# Reshaping a minibinder against mycothiol acetyltransferase

The starting design was a 74-residue minibinder, an extended N-terminal loop followed by three helices, set against mycothiol acetyltransferase from Promicromonosporaceae. Every structure and every effect on binding described here was computed rather than measured.

Target sequence: MLTEAPHATSPDDPAAWAYRGCADVERQVALADLGNADGVPSALDVVVTMNEAGYHRRRRVVAVEDSGDGRHVVGLGFFIADLRDNPDSADVRVAVLPEHRRRGIGSALLHRMVEIARSEGRSVLQAEVDVADEPDAGGPGVLTAPTGNGRVRADAPGVAFARAAGFDLALMARRSCLTLPLDDALLDRWEADARAAAGREYRLHTWRDDLPQRWHQAYADLEHQLTVDEPNPGLDLEPEQWDADRVRAILDRLARQRKGFVVTGVEHVPSGRLVAMTVLEHGLDTPEFSEQETTVVMPEHRGHRLGLLVKAVNLRAHLAAWPSVRRVWTWNNEDNPHMLAINVAMGFRPAGGAALFQARADGVRSPRA

Starting binder: MEDIKLNVPFEFFMGREDMRLFMKLQLRLIEIKRKGLSRKEKKEEVKKMLKENPDYNRFWNVIIYVLFADDDDD

Co-folded model of the target and the binder:
Amino acid sequence: MLTEAPHATSPDDPAAWAYRGCADVERQVALADLGNADGVPSALDVVVTMNEAGYHRRRRVVAVEDSGDGRHVVGLGFFIADLRDNPDSADVRVAVLPEHRRRGIGSALLHRMVEIARSEGRSVLQAEVDVADEPDAGGPGVLTAPTGNGRVRADAPGVAFARAAGFDLALMARRSCLTLPLDDALLDRWEADARAAAGREYRLHTWRDDLPQRWHQAYADLEHQLTVDEPNPGLDLEPEQWDADRVRAILDRLARQRKGFVVTGVEHVPSGRLVAMTVLEHGLDTPEFSEQETTVVMPEHRGHRLGLLVKAVNLRAHLAAWPSVRRVWTWNNEDNPHMLAINVAMGFRPAGGAALFQARADGVRSPRA
Amino acid sequence: MEDIKLNVPFEFFMGREDMRLFMKLQLRLIEIKRKGLSRKEKKEEVKKMLKENPDYNRFWNVIIYVLFADDDDD
């Protein structure tokens, strides 16, 4: 039986049984398909998401088993449409407990997502599919993204379902994992080497769960973008600058999500500016893993090993703050190996990723699963 | 569907939500490239895209590189 999830404002609310069921389905599916549940939305995450005010239309449908009180969730469908951006498209998610697959539940949920998309005026559907690995090129049953970057196994469970339903692979993002503990001697060596290369012109600052207000604009400048070698000067286009208000909004969101963080920044002492930084975030309710967020080095300060320096210092501080962390995850744009050099040297290894699939809503088919 | 290559020469290490934003940007850039637009028309598409989602500004250099690197007006 399919039903739209009742609204709830707290994960402990009796009405939140469907949101809690969604979180459980996501956890079990990730364990079965990926071998871990890191980054899977918790019941709190589902509640917070479904209660966010703003520019998104969100709907959840659950498949419930006809036993007990009729509230055992065995599958989910999740619809998101941005009301300002991409007005022709929506994101959809379908997941079914492994032991309840091959009963038409996934197809029924997907059909309901298509009906919702039509009612919301969305002609294009996008689906993000998590995959455990990236296969070697050229093998049988390997799909390559049309950008030329990123490969998936056609028989991976979510991939096979998406393809049978008429979705095509559009993009791939790569995920890497650093497994802990590290050898402390390696961290000492990396920091010492990087400090020697940087010399005396640079001063480090490390902040935990706080970023002093006097650094907010400097942080915003770093987060805005990397300054690269000259873009075309005749374009007469200028970026909108980040400001301190955006930094404050980010800090407020992390607190609402029950996330801690450690940030290490590098001050160029002669200029007094922050010229490099890195961020590690930690979910307080998920003690075993953290996420490596943005690392930035201003172009005019490259060549001084500041990227390695900030990452080594920040990782040490992060592990001191949260010693139960066993895995650090990060994402990258599937570019060439030189883009990963620091992370590979630190021990990050490929660990699958996310494949983005796309279909026209009127082209979606019912898979036989 | 025609393959569109996006060569991004910039180093990125990011969390999952930022990667989702970046994937959405890549879809928009592919769509814009497929239109075969003039330089002026590309500028208008960029302005429209950034008005709809200002968060794409954090990837400004990617936008400029992908859409305009080969697009010199004499």

The binder's loop made backbone hydrogen bonds with target Thr294 and Trp331. Helix 1 turned basic side chains toward target Asp85, Asp91, Glu128 and Asp130, and nonpolar ones toward Leu171, Ala173 and Leu356. Helices 2 and 3 lay against the target loop running from Gly234 to Glu240.

## 1. p.Arg20Glu and p.Asn57Leu

The changes p.Arg20Glu and p.Asn57Leu were predicted to render the binder far less potent than the parent sequence, the best design so far. In helix 1, Arg20 had formed a salt bridge with target Glu128; in helix 3, Asn57 had hydrogen-bonded to the backbone of target Glu240. The candidate could not be placed reliably and was dropped. Charge repulsion from the new glutamate and leucine's inability to keep the hydrogen bond were both plausible causes.

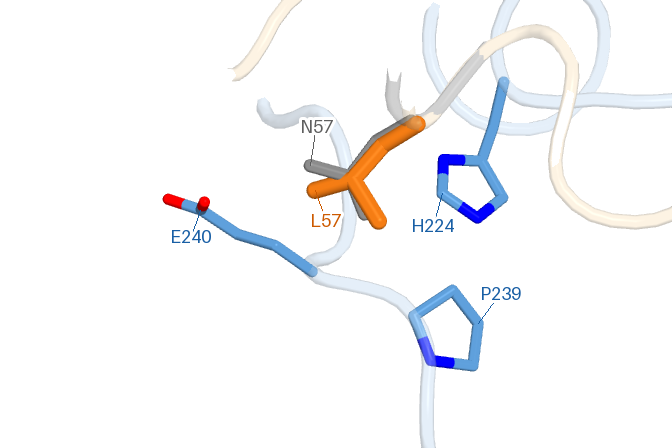
Binder p.Asn57Leu laid onto the parent's pose, with the old side chain gray, the new one orange, and target His224, Pro239 and Glu240 blue. Here and below, any dashes link polar atoms that lie close in one sampled model; the text follows the consensus of the predictions, so the two can differ.

## 2. p.Arg16Ala and p.Arg58Asp

With p.Arg16Ala and p.Arg58Asp applied, predicted binding went down sharply. Arg16, at the start of helix 1, had paired with target Glu128 and Asp130 while resting on Trp331. Arg58, in helix 3, had paired with target Glu223 and contacted Trp242 and Thr294. No dependable pose emerged, perhaps because these acidic sites had lost their positive partners, and the parent sequence stayed.

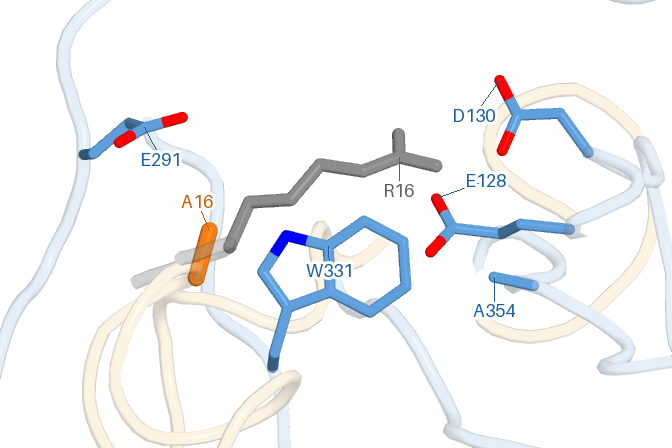
Binder p.Arg16Ala laid onto the parent's pose, near target Glu128, Asp130 and Trp331.

## 3. p.Glu11Asn, p.Arg16Asn and p.Leu27Tyr

The binder with p.Glu11Asn, p.Arg16Asn and p.Leu27Tyr was predicted to underperform the parent sequence badly. Its loop residue Glu11 had touched target Met339, and Leu27 in helix 1 had nestled among target Gln126, Leu171 and Leu356. Tyrosine may have crowded that patch, or Asn16 may have been too short to reach arginine's partners. The candidate's position was too uncertain to tell, and it was set aside.

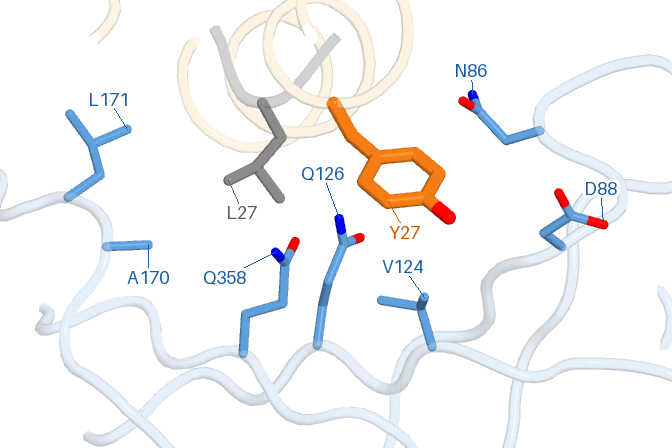
Binder p.Leu27Tyr near target Gln126, Leu171 and Gln358.

## 4. p.Glu11Asn, p.Arg16Gln and p.Arg58Asp

In the candidate carrying p.Glu11Asn, p.Arg16Gln and p.Arg58Asp, modelled binding was far weaker than in the parent sequence. Again the arginines facing target Glu128, Asp130 and Glu223 were gone, and no convincing complex formed. Glutamine offered more reach than asparagine but no charge, although its own effect could not be separated from the others. Nothing was retained.

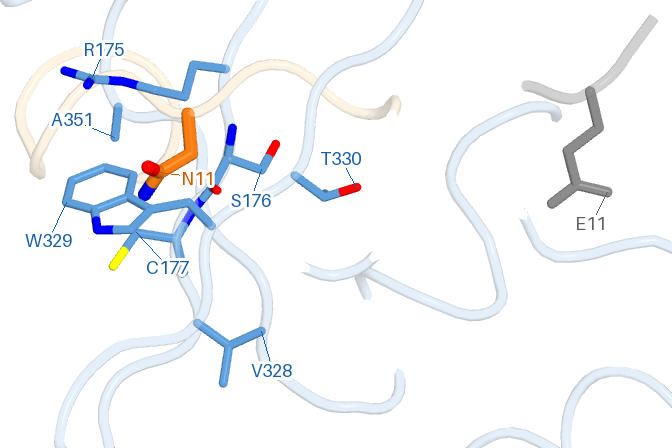
Binder p.Glu11Asn laid onto the parent's pose, with target Arg175, Trp329 and Thr330.

## 5. p.Lys5Gln, p.Arg16Met and p.Arg39Met

The prediction for p.Lys5Gln, p.Arg16Met and p.Arg39Met suggested much poorer binding. Binder Met16 still lay on target Trp331 but could form no salt bridges. In helix 2, Met39 exchanged a hydrogen bond to the target's Gly234 backbone for packing against Leu235, while the loop's Gln5 lost a glancing contact with target Thr147. Packing elsewhere against target Met339, Leu171 and Asp85 also slipped. Nonpolar contact alone seemed insufficient at binder position 16, and the parent sequence stood.

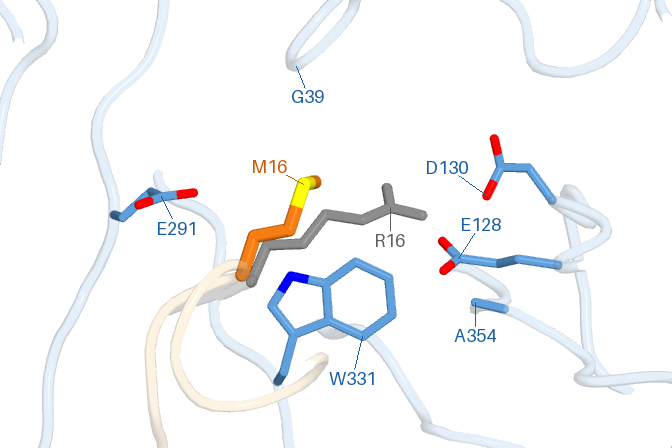
Binder p.Arg16Met among target Glu128, Asp130 and Trp331.

## 6. p.Glu11Phe, p.Arg16Tyr and p.Asp18Lys

With p.Glu11Phe, p.Arg16Tyr and p.Asp18Lys made, binding was expected to be comparable to that of the parent sequence. Binder Tyr16 lay against target Trp331 and hydrogen-bonded to Glu128, apparently covering part of arginine's role. Binder Phe11 spread from target Met339 onto Asn332, Glu334 and Leu340, while Lys18 in helix 1 made little contact but removed a negative charge beside target Glu293. Either might have offset the missing salt bridges. These changes were not carried forward.

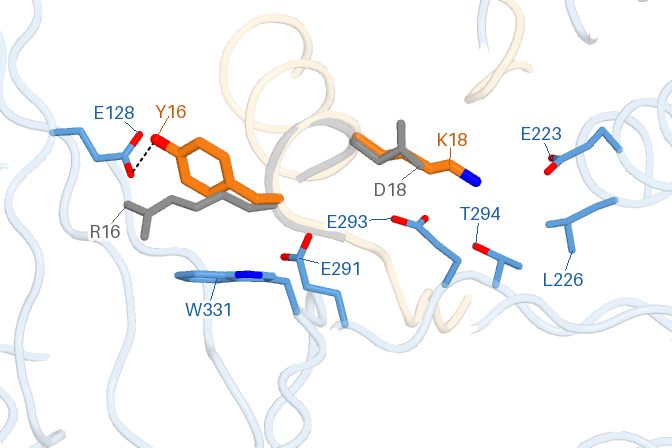
Binder p.Arg16Tyr and p.Asp18Lys with target Glu128, Glu293 and Trp331.

## 7. p.Phe12Leu and p.Phe13Glu

The loop changes p.Phe12Leu and p.Phe13Glu were predicted to make the binder more potent than the parent sequence. Position 12 only brushed the target before and after. Binder Phe13 had leaned on target Leu340 and Asn343, whereas Glu13 formed a salt bridge with target Lys311 and hydrogen bonds with Thr295, Thr330 and Asn343. A carboxylate probably suited this polar site better than a phenyl ring, though neither change was tested alone. This candidate became the parent sequence.

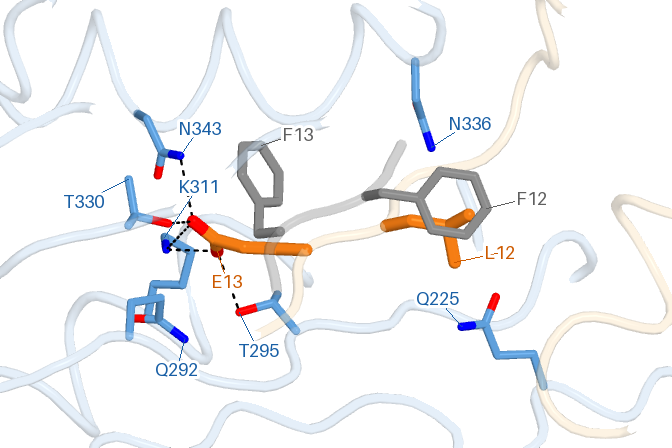
Binder p.Phe13Glu and p.Phe12Leu with target Thr295, Lys311, Thr330 and Asn343.

## 8. p.Val8Ser, p.Gly15Thr and p.Arg28Lys

When p.Val8Ser, p.Gly15Thr and p.Arg28Lys were applied, computed binding went up. In the binder's loop, Ser8 hydrogen-bonded to target Asp335, which valine had held through its backbone, and Thr15 settled against target Glu291 and Glu293 where glycine had made scant contact. In helix 1, Lys28 regained a salt bridge with target Asp85 and hydrogen-bonded to Asn86, which the parent's arginine had merely grazed. Any of these could have helped, and all three entered the parent sequence.

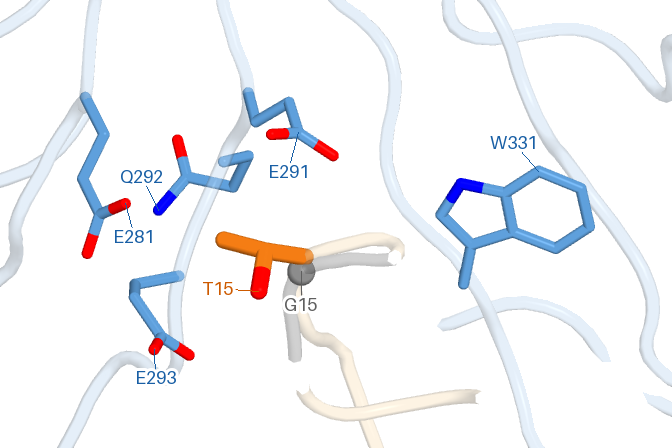
Binder p.Gly15Thr beside target Glu291, Gln292 and Glu293.

## 9. p.Glu13Pro, p.Met14Arg and p.Arg16Ser

The binder with p.Glu13Pro, p.Met14Arg and p.Arg16Ser fell far short of the parent sequence in predicted binding. This stretch had gripped target Thr294, Thr330 and Trp331 through its backbone. Proline lacked both an amide hydrogen and the charge that had paired with target Lys311, arginine put a charge where methionine had met target Trp331, and serine was probably too short for target Glu128. Without a trustworthy pose these remained inferences, and the candidate was discarded.

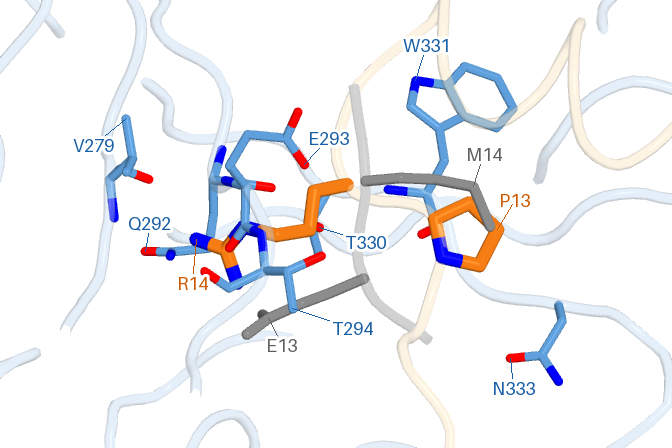
Binder p.Glu13Pro and p.Met14Arg laid onto the parent's pose, near target Thr294, Thr330 and Trp331.

## 10. p.Ile4Val, p.Glu52Ala and p.Ile64Ser

In the p.Ile4Val, p.Glu52Ala and p.Ile64Ser candidate, modelled binding was about as strong as in the parent sequence. Loop position 4 still skimmed target Pro146 and Thr147. Ala52 in helix 2 removed a like charge near target Asp85, but binder Asn53 lost its hydrogen bond there. Ser64 in helix 3 traded packing against target Asn232 and Leu235 for a backbone hydrogen bond to Asn232. Gains and losses may have cancelled, and the parent sequence was kept.

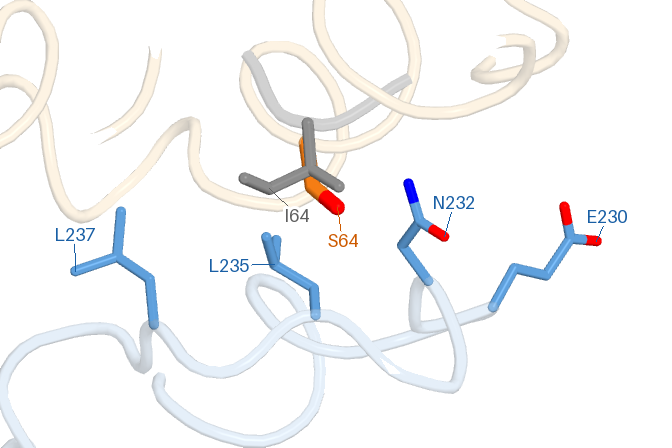
Binder p.Ile64Ser near target Asn232, Leu235 and Leu237.

## 11. p.Asp18Gln and p.Ala69Lys

Modelling p.Asp18Gln and p.Ala69Lys suggested essentially unchanged binding. Binder Gln18 replaced the like-charge encounter with target Glu293 by a hydrogen bond, and binder Arg58 recovered its salt bridge with target Glu223. Position 69, beyond helix 3, had no lasting contact either way. The contacts did not explain why no benefit followed, and neither change was adopted.

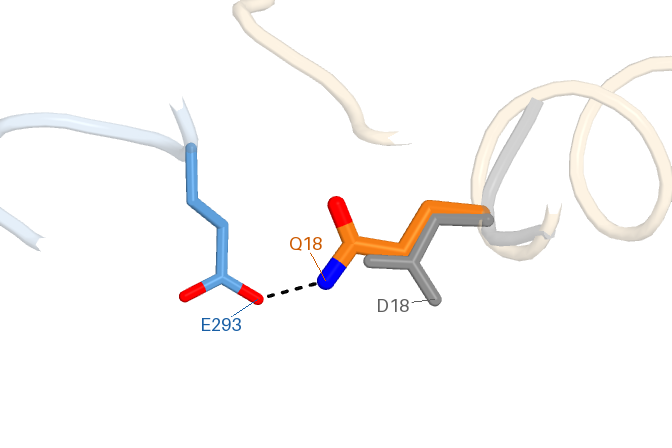
Binder p.Asp18Gln beside target Glu293.

## 12. p.Phe10Leu, p.Met19Tyr and p.Arg20His

With p.Phe10Leu, p.Met19Tyr and p.Arg20His made, binding was expected to be far poorer. The loop's Phe10 had held target Asn333 through its backbone, as leucine in principle could. In helix 1, tyrosine may have been too bulky for Met19's place against target Ala173 and Trp331, and the shorter, mostly neutral histidine was unlikely to preserve the salt bridge with target Glu128. No reliable arrangement was found, and the parent sequence remained.

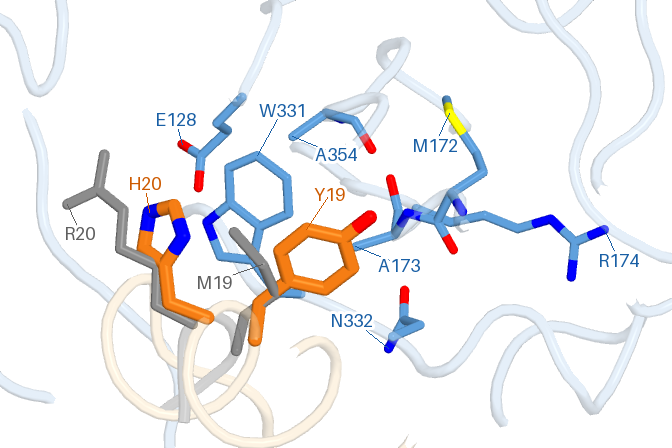
Binder p.Met19Tyr and p.Arg20His laid onto the parent's pose, near target Glu128, Ala173 and Trp331.

## 13. p.Ile4Val and p.Asn57Trp

The changes p.Ile4Val and p.Asn57Trp were predicted to leave the binder about as potent as the parent sequence. Binder Val4 remained peripheral. Binder Trp57 gave up hydrogen bonding to target Glu240 but lay along Glu238, Pro239 and Glu240, and binder Asp55 gained a salt bridge with target Arg246. Asparagine's bonds thus seemed replaceable, casting more suspicion on p.Arg20Glu in the first candidate. Neither change was kept.

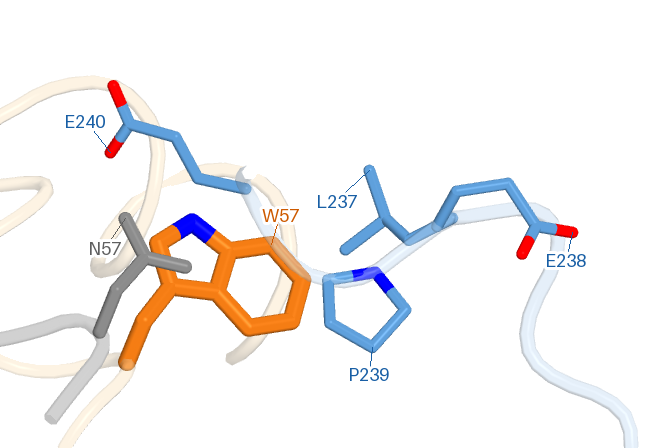
Binder p.Asn57Trp alongside target Glu238, Pro239 and Glu240.

## What the predictions favored

The best design was candidate 8, which carried p.Val8Ser, p.Phe12Leu, p.Phe13Glu, p.Gly15Thr and p.Arg28Lys and was predicted to bind far better than the start, with a confidently modelled interface.

Final binder: MEDIKLNSPFELEMTREDMRLFMKLQLKLIEIKRKGLSRKEKKEEVKKMLKENPDYNRFWNVIIYVLFADDDDD

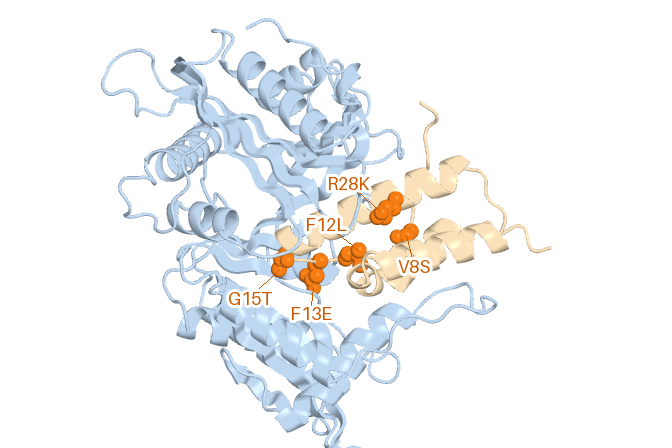
The final complex, with the target pale blue, the binder pale orange, and side chains differing from the start as orange spheres.

The predictions favored a binder loop that kept its backbone bonds along target Thr330 to Asn333 and offered glutamate at position 13 to target Lys311 and its polar neighbors. Small hydroxyl side chains at binder positions 8 and 15 and lysine at 28 were favored as a group.

In helix 1, they favored arginines at 16 and 20 facing the acidic patch around target Glu128. Tyrosine, combining packing with a hydrogen bond, was the only replacement tolerated at 16, and it came with other changes. Nonpolar binder Met19, Met23 and Leu27 covered the patch around target Leu171 and Ala173, while binder Trp60 and Phe68 met the target's Leu235 to Pro239 loop, though none was tested individually.

Binder positions 4, 18, 52, 57, 64 and 69 accepted some changes without predicted gain. The things to avoid, all inferred from combined changes, were short or purely nonpolar side chains at 16, acids at 20 or 58, proline at 13, and bulky aromatics at 19 or 27.